How can one binder suit a surface where nonpolar side chains lie among charged loops and exposed backbone? That is the problem posed by this site on a CENP-V/GFA domain-containing protein from Rhodospirillales.

Target sequence: MKLLRSRLKMTTKGKCLCGAIEVTSDEKPDQIIACYCESCQKACGGGASFNIIKTDEGARLSKGETKIYNDTADSGNSLERHFCGMCGSPIFSVTTAYPGLKIWKAGLFSDIDGLEVITNIWCDSAPSWSTINHSIPSHGKSRQ

Starting nanobody: EVQLVESGGGLVQAGGSLRLSCVASGIFKFSSMNAWYRQPPGNERDWVATIEGGSTSYADSVKGRFTVSRDNAKNTLYLQMNSLEPEDTATYYCWDLKYFIWGQGTLVTVSS

A model of the two together, with the target as the first chain:
Amino acid sequence: MKLLRSRLKMTTKGKCLCGAIEVTSDEKPDQIIACYCESCQKACGGGASFNIIKTDEGARLSKGETKIYNDTADSGNSLERHFCGMCGSPIFSVTTAYPGLKIWKAGLFSDIDGLEVITNIWCDSAPSWSTINHSIPSHGKSRQ
Amino acid sequence: EVQLVESGGGLVQAGGSLRLSCVASGIFKFSSMNAWYRQPPGNERDWVATIEGGSTSYADSVKGRFTVSRDNAKNTLYLQMNSLEPEDTATYYCWDLKYFIWGQGTLVTVSS
Repeated sequence: MKLLRSRLKMTTKGKCLCGAIEVTSDEKPDQIIACYCESCQKACGGGASFNIIKTDEGARLSKGETKIYNDTADSGNSLERHFCGMCGSPIFSVTTAYPGLKIWKAGLFSDIDGLEVITNIWCDSAPSWSTINHSIPSHGKSRQ
Repeated sequence: EVQLVESGGGLVQAGGSLRLSCVASGIFKFSSMNAWYRQPPGNERDWVATIEGGSTSYADSVKGRFTVSRDNAKNTLYLQMNSLEPEDTATYYCWDLKYFIWGQGTLVTVSS
């Protein structure tokens, strides 16, 4: 029984650019959220961040330790942006608005081909050169 | 526009039970991660419970009394609330955490 459940559980790994930080997810990442806010643009060096949200139980650091940039949302919620201190790769964020969750950066994971962006948030902040698929749920800002 | 619709709220005596339901309009299917939040009268919205696949998590104030569950065949999210206390009085909202949508809420009033 325990052996059969292990065979059905598809663990997935990810790593930062230099390999100093690794993540293990108990299940294959499934759905991507694109955030176009200015902070995500700066933190990820592009037009958006692409995120895979997991519970703390569903994915965890399996190698290395992150460095933290502490930020504060307008609501007063804390926001921690975790990154690799060796290569600068953004790793995950946590916020008191979503207890028990980590917002992982999709590019870390090795098995993300074929995943879909299912939601766009902060579209009002998107640079004009972004190509946003508005046929999926899209918000001008976060609804939180 | 897709909307989530909560139902099952009402007036209940302390110590009682209620089961809340949440359905999505049309053929919309929930994402892999859903939650219940509540807003007590005159207060800010509080997290209650989250479900992702078979994994659940709860706010300390409801742990052991509330159970979140999901019926994928019916595309319905549930919140079973047992041993209700007056402090549980709130409007309860279901949320799809990956689509960033929620409903109008359903009012639960627990009388002493």

Residues are numbered sequentially along each chain, not by an antibody scheme. Every structure and effect here rests on a computed assessment of the interface, not on measurement. Each design is made from the current lead, initially the starting nanobody.

## Design 1

Does E52K/F100L leave binding unchanged?

Yes, predicted binding is about the same, so neither change is kept. Binder position 52 trades a salt bridge with target K54 for bridges with E27 and D30, but its positive charge now sits near K54. The binder's L100 keeps target I121, loses I33 and H139, and gains a backbone hydrogen bond to R143. Gains and losses may cancel.

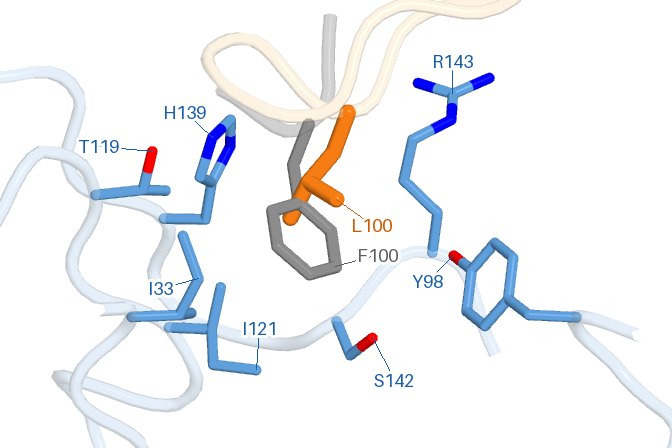
F100L, with the old side chain gray, the new one orange and target residues, including I33, I121, H139 and R143, blue. Throughout, dashed lines are the polar contacts of just the one model drawn; a bond that most other predictions lack is treated as absent in the text.

## Design 2

After L97Y, does binding go down?

No, it is predicted to stay level, and leucine remains. In the binder's CDR3 loop, L97 rests against target Y98, while the larger tyrosine also reaches L101. Nearby binder residues gain contacts too, yet the extra packing brings no evident advantage.

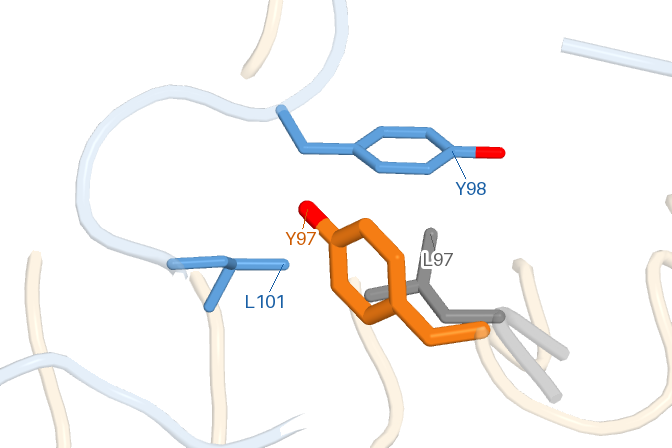
L97Y beside target Y98 and L101.

## Design 3

Is K98Q/Y99I/F100M at least as good as the current lead?

No, its predicted binding falls short, and it is dropped. In the current lead, these CDR3 residues supply a salt bridge to target D30 and packing against I33, I118, I121, P137 and H139. Losing a charge and two aromatic rings may undermine that surface, but the new complex is too uncertain for its contacts to be read.

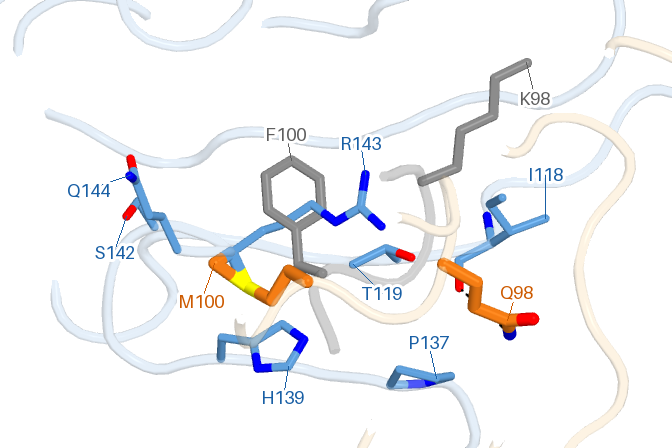
F100M and K98Q, with target residues including I118, T119 and H139.

## Design 4

What would you expect E52D/G53K to do to binding, if anything?

It is predicted to strengthen it, and this becomes the current lead. In the binder's CDR2, the shorter D52 gives up the salt bridge to target K54. Where glycine has no lasting contact, the new lysine lies against target E27 and pairs with D30. A positive charge plausibly suits this acidic patch, though neither change is tested alone.

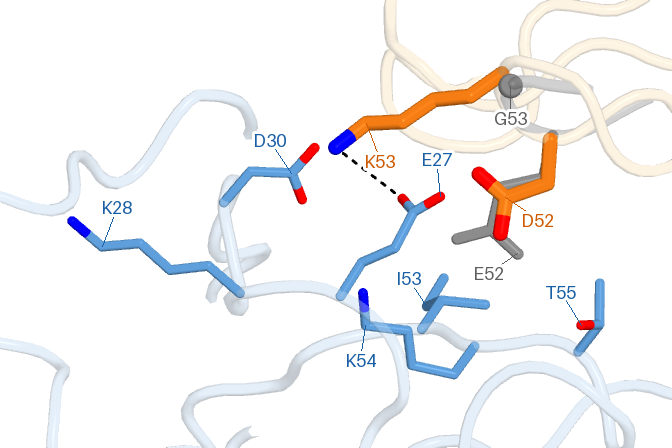
E52D/G53K near target E27, D30 and K54.

## Design 5

Is binding increased, decreased or unchanged by S31L/F100V/I101Q?

Predicted binding is decreased, so the current lead stands. The binder's F100 touches target Y98, I121 and R143, whereas valine reaches only I121. Binder position 101 loses a faint contact with target H139, and position 31 still just grazes target Q31. Reduced packing may be responsible, but no single change can be blamed.

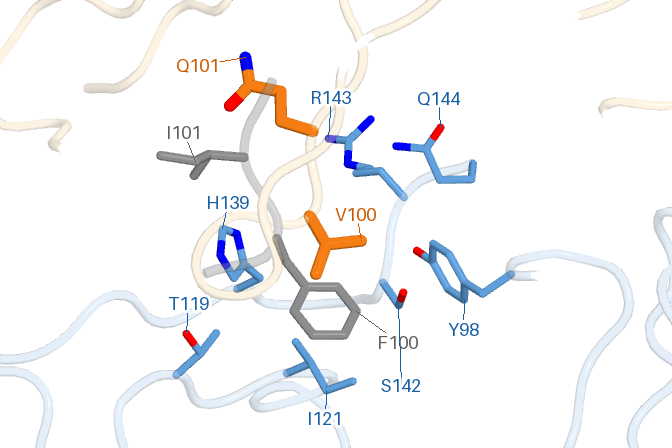
F100V and I101Q near target Y98, I121, H139 and R143.

## Design 6

Does the S32G design bind less well than the current lead?

No, it is modelled to bind about as well, although it is not adopted. The binder's S32, in CDR1, hydrogen-bonds to target D30 and Q31, while glycine only brushes Q31. Those bonds appear dispensable in this setting.

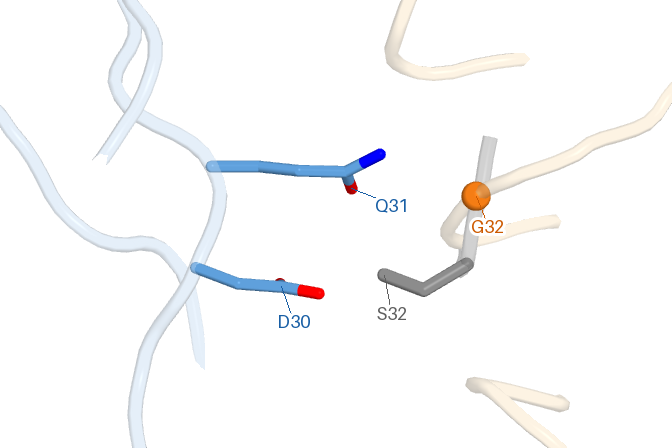
S32G beside target D30 and Q31.

## Design 7

Does S32L/Y99T/F100Y leave binding unchanged?

No, predicted binding goes down, and the changes are discarded. Leucine replaces the hydrogen bonds to target D30 and Q31 with packing against Q31. Threonine keeps a backbone bond to target H139 but loses P137. The new tyrosine retains target Y98 and I121, exchanging R143 for S142. Losing the ring against proline is one possible cause among several.

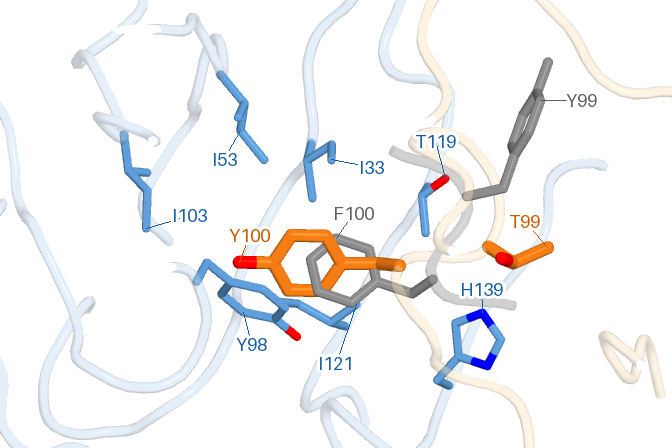
F100Y and Y99T, with target residues including Y98, I121 and H139.

## Design 8

Does binding fall after K29D?

No, it is predicted to rise instead, giving a new current lead. Neither lysine nor aspartate at this CDR1 position holds a steady contact with the target, so contacts do not explain the gain. The charge reversal might act through longer-range electrostatics or the shape of the loop.

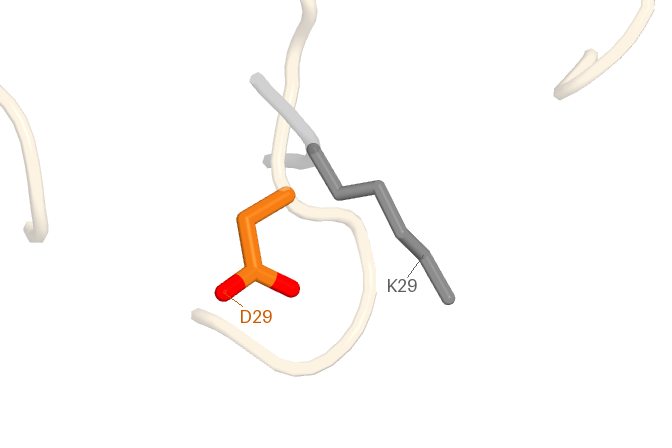
K29D, with no target residue close enough to draw.

## Design 9

Taking the current lead as the bar, does S32G/Y99F clear it?

No, it falls short in predicted binding and is set aside. Glycine loses a hydrogen bond to target Q31, while phenylalanine preserves both the packing against target P137 and the backbone bond to H139. Since S32G alone is tolerated in an earlier lead, the missing tyrosine hydroxyl is a suspect, but the contacts show no role for it.

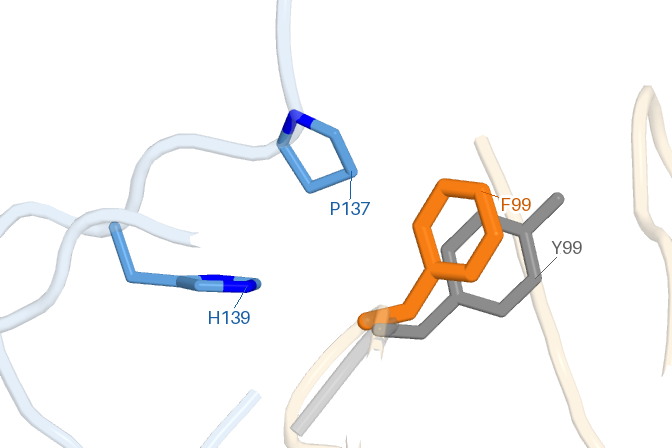
Y99F beside target P137 and H139.

## Design 10

What, if anything, should D29T do to binding strength?

It is predicted to weaken it greatly, so aspartate stays. Neither residue steadily touches the target, although a hydrogen bond elsewhere, from binder S57 to target E57, disappears. Together with K29D, this suggests that the negative charge itself helps, beyond the mere removal of lysine.

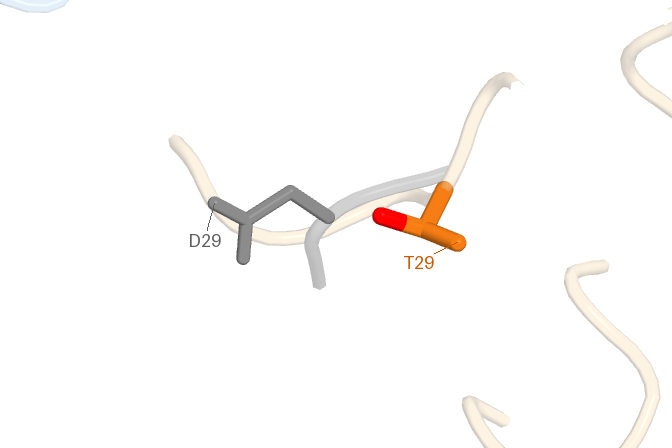
D29T, with no target residue within drawing distance.

## Design 11

How would you classify binding after S31H: increased, decreased or unchanged?

Computed binding is decreased, and the change is not kept. The binder's S31 makes a backbone hydrogen bond to target Q31, whereas histidine has no stable contact. The bulkier ring may keep this part of CDR1 from settling against the target strand.

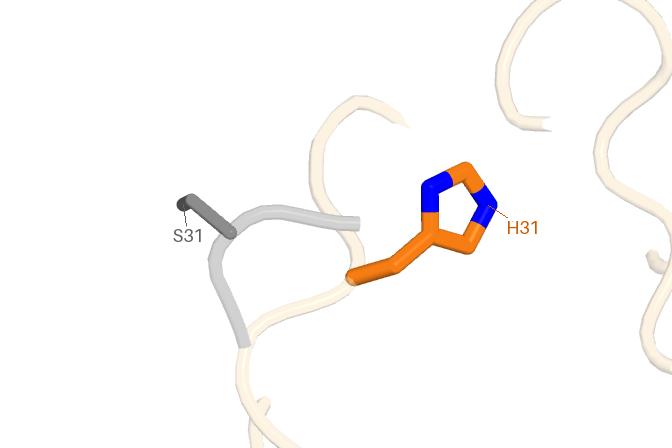
S31H, with the old binder laid onto the new pose and no target residue near enough to draw.

## Design 12

Does the K98L design bind less well than the current lead?

Yes, it is predicted to bind less well, so lysine remains. Leucine keeps the backbone bond to target T119 but lies against I33 and I53 instead of I118, and the binder shifts. Its framework Y37 moves from target P99 to A97, and its CDR2 contacts rearrange. A long, positive side chain may hold the binder in a more favorable position than a branched, nonpolar one.

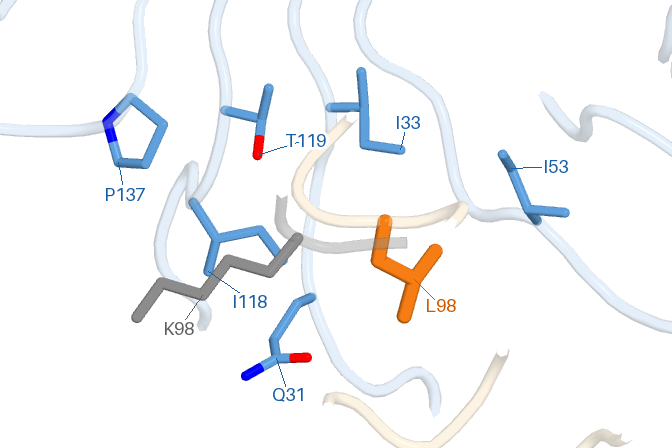
K98L near target I33, I53, I118 and T119.

## Design 13

Does M33L leave binding as it is?

Yes, predicted binding is essentially unchanged, and methionine is retained. The binder's M33 nestles against target I53 and L101, while leucine only skims them and Q31. Close packing from this CDR1 position seems not to be essential.

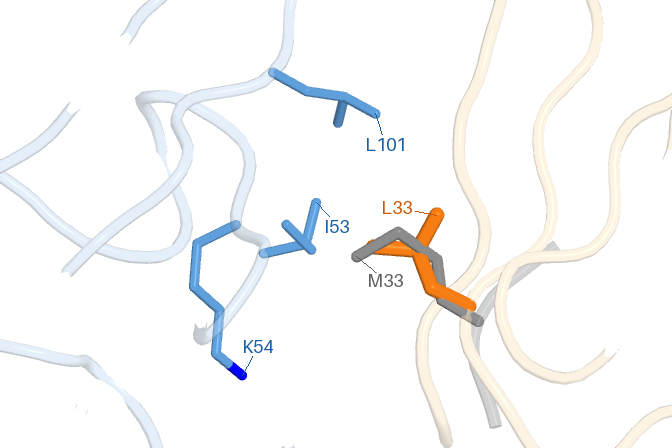
M33L beside target I53, K54 and L101.

## Design 14

With S31T/K98R/F100I, does binding go down?

No, predicted binding goes up, and all three changes enter the current lead. Threonine keeps the backbone bond to target Q31. Arginine, long and positive like lysine, preserves the contacts with target I118 and T119. Isoleucine leaves phenylalanine's partners, target Y98 and I121, for T119 and R143, adding a backbone bond to R143. That is the most visible difference, but the credit belongs to the group.

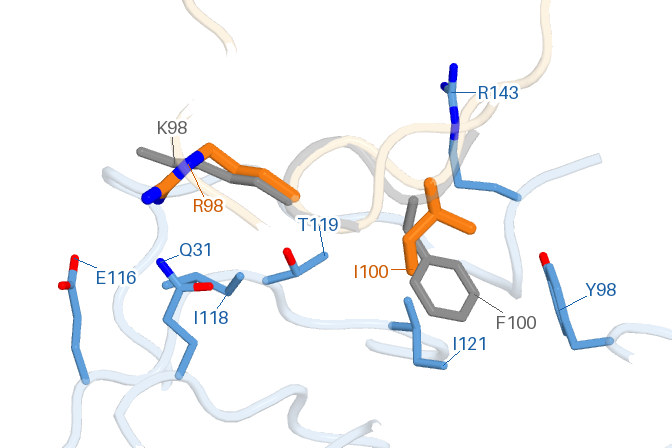
F100I and K98R near target Y98, I118, T119, I121 and R143.

## Design 15

Does Y99L at least match the current lead?

No, its predicted binding falls far short, and tyrosine stays. Leucine gains a backbone bond to target H139 but loses the packing against P137, and binder T31 loses its bond to target Q31. Aromatic rings often stack well on proline, an arrangement that leucine probably cannot imitate.

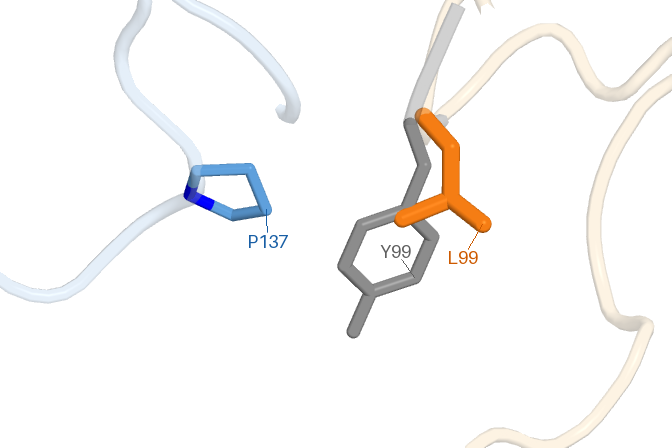
Y99L beside target P137.

## Design 16

What effect on binding, if any, would you expect from Y99S?

The prediction is a large weakening, so the current lead holds. Serine loses target P137 and makes only glancing contact with T119, H139 and R143. New packing between binder W47 and target P99 does not compensate. A small polar side chain, like leucine, seems a poor substitute for the ring.

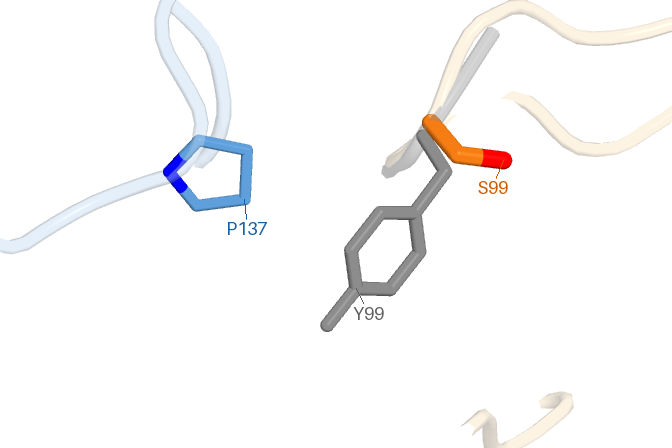
Y99S beside target P137.

## What this target wants

The best design overall is design 14, which carries K29D/S31T/E52D/G53K/K98R/F100I. It is predicted to bind far better than the starting nanobody, with moderate confidence in the modelled interface.

Final sequence: EVQLVESGGGLVQAGGSLRLSCVASGIFDFTSMNAWYRQPPGNERDWVATIDKGSTSYADSVKGRFTVSRDNAKNTLYLQMNSLEPEDTATYYCWDLRYIIWGQGTLVTVSS

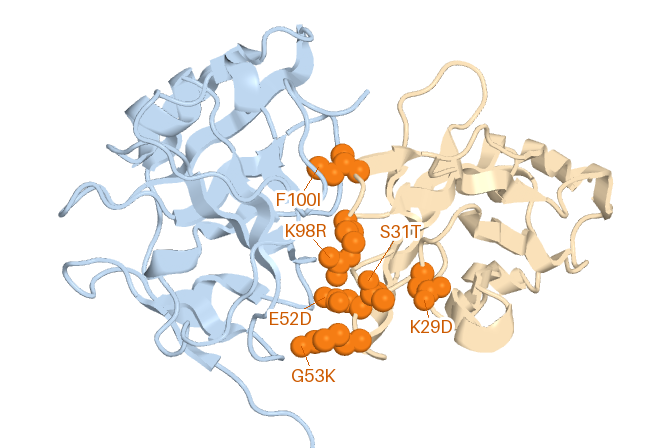
The final complex, with the target pale blue, the binder pale orange and side chains that differ from the start as orange spheres.

The predictions favor a CDR3 that combines packing with backbone hydrogen bonds. The clearest preference is tyrosine at binder position 99, against target P137. Binder position 98 suits a long, positive side chain beside target I118 and T119. Isoleucine at binder position 100, against target T119 and R143, is supported only as part of a group.

In CDR2, the predictions favor the pair D52 and K53, with the lysine facing target E27 and D30. In CDR1, they favor aspartate at 29, despite its lack of direct contact, and serine or threonine at 31, next to target Q31. The framework contributes too, with binder Y37 meeting target P99 and binder W102 meeting target Y98.

Binder positions 32, 33 and 97 each tolerate the single change tried. The changes to avoid, by these predictions, are removing the ring at 99, giving up the acid at 29, placing leucine at 98 and putting a bulky residue at 31.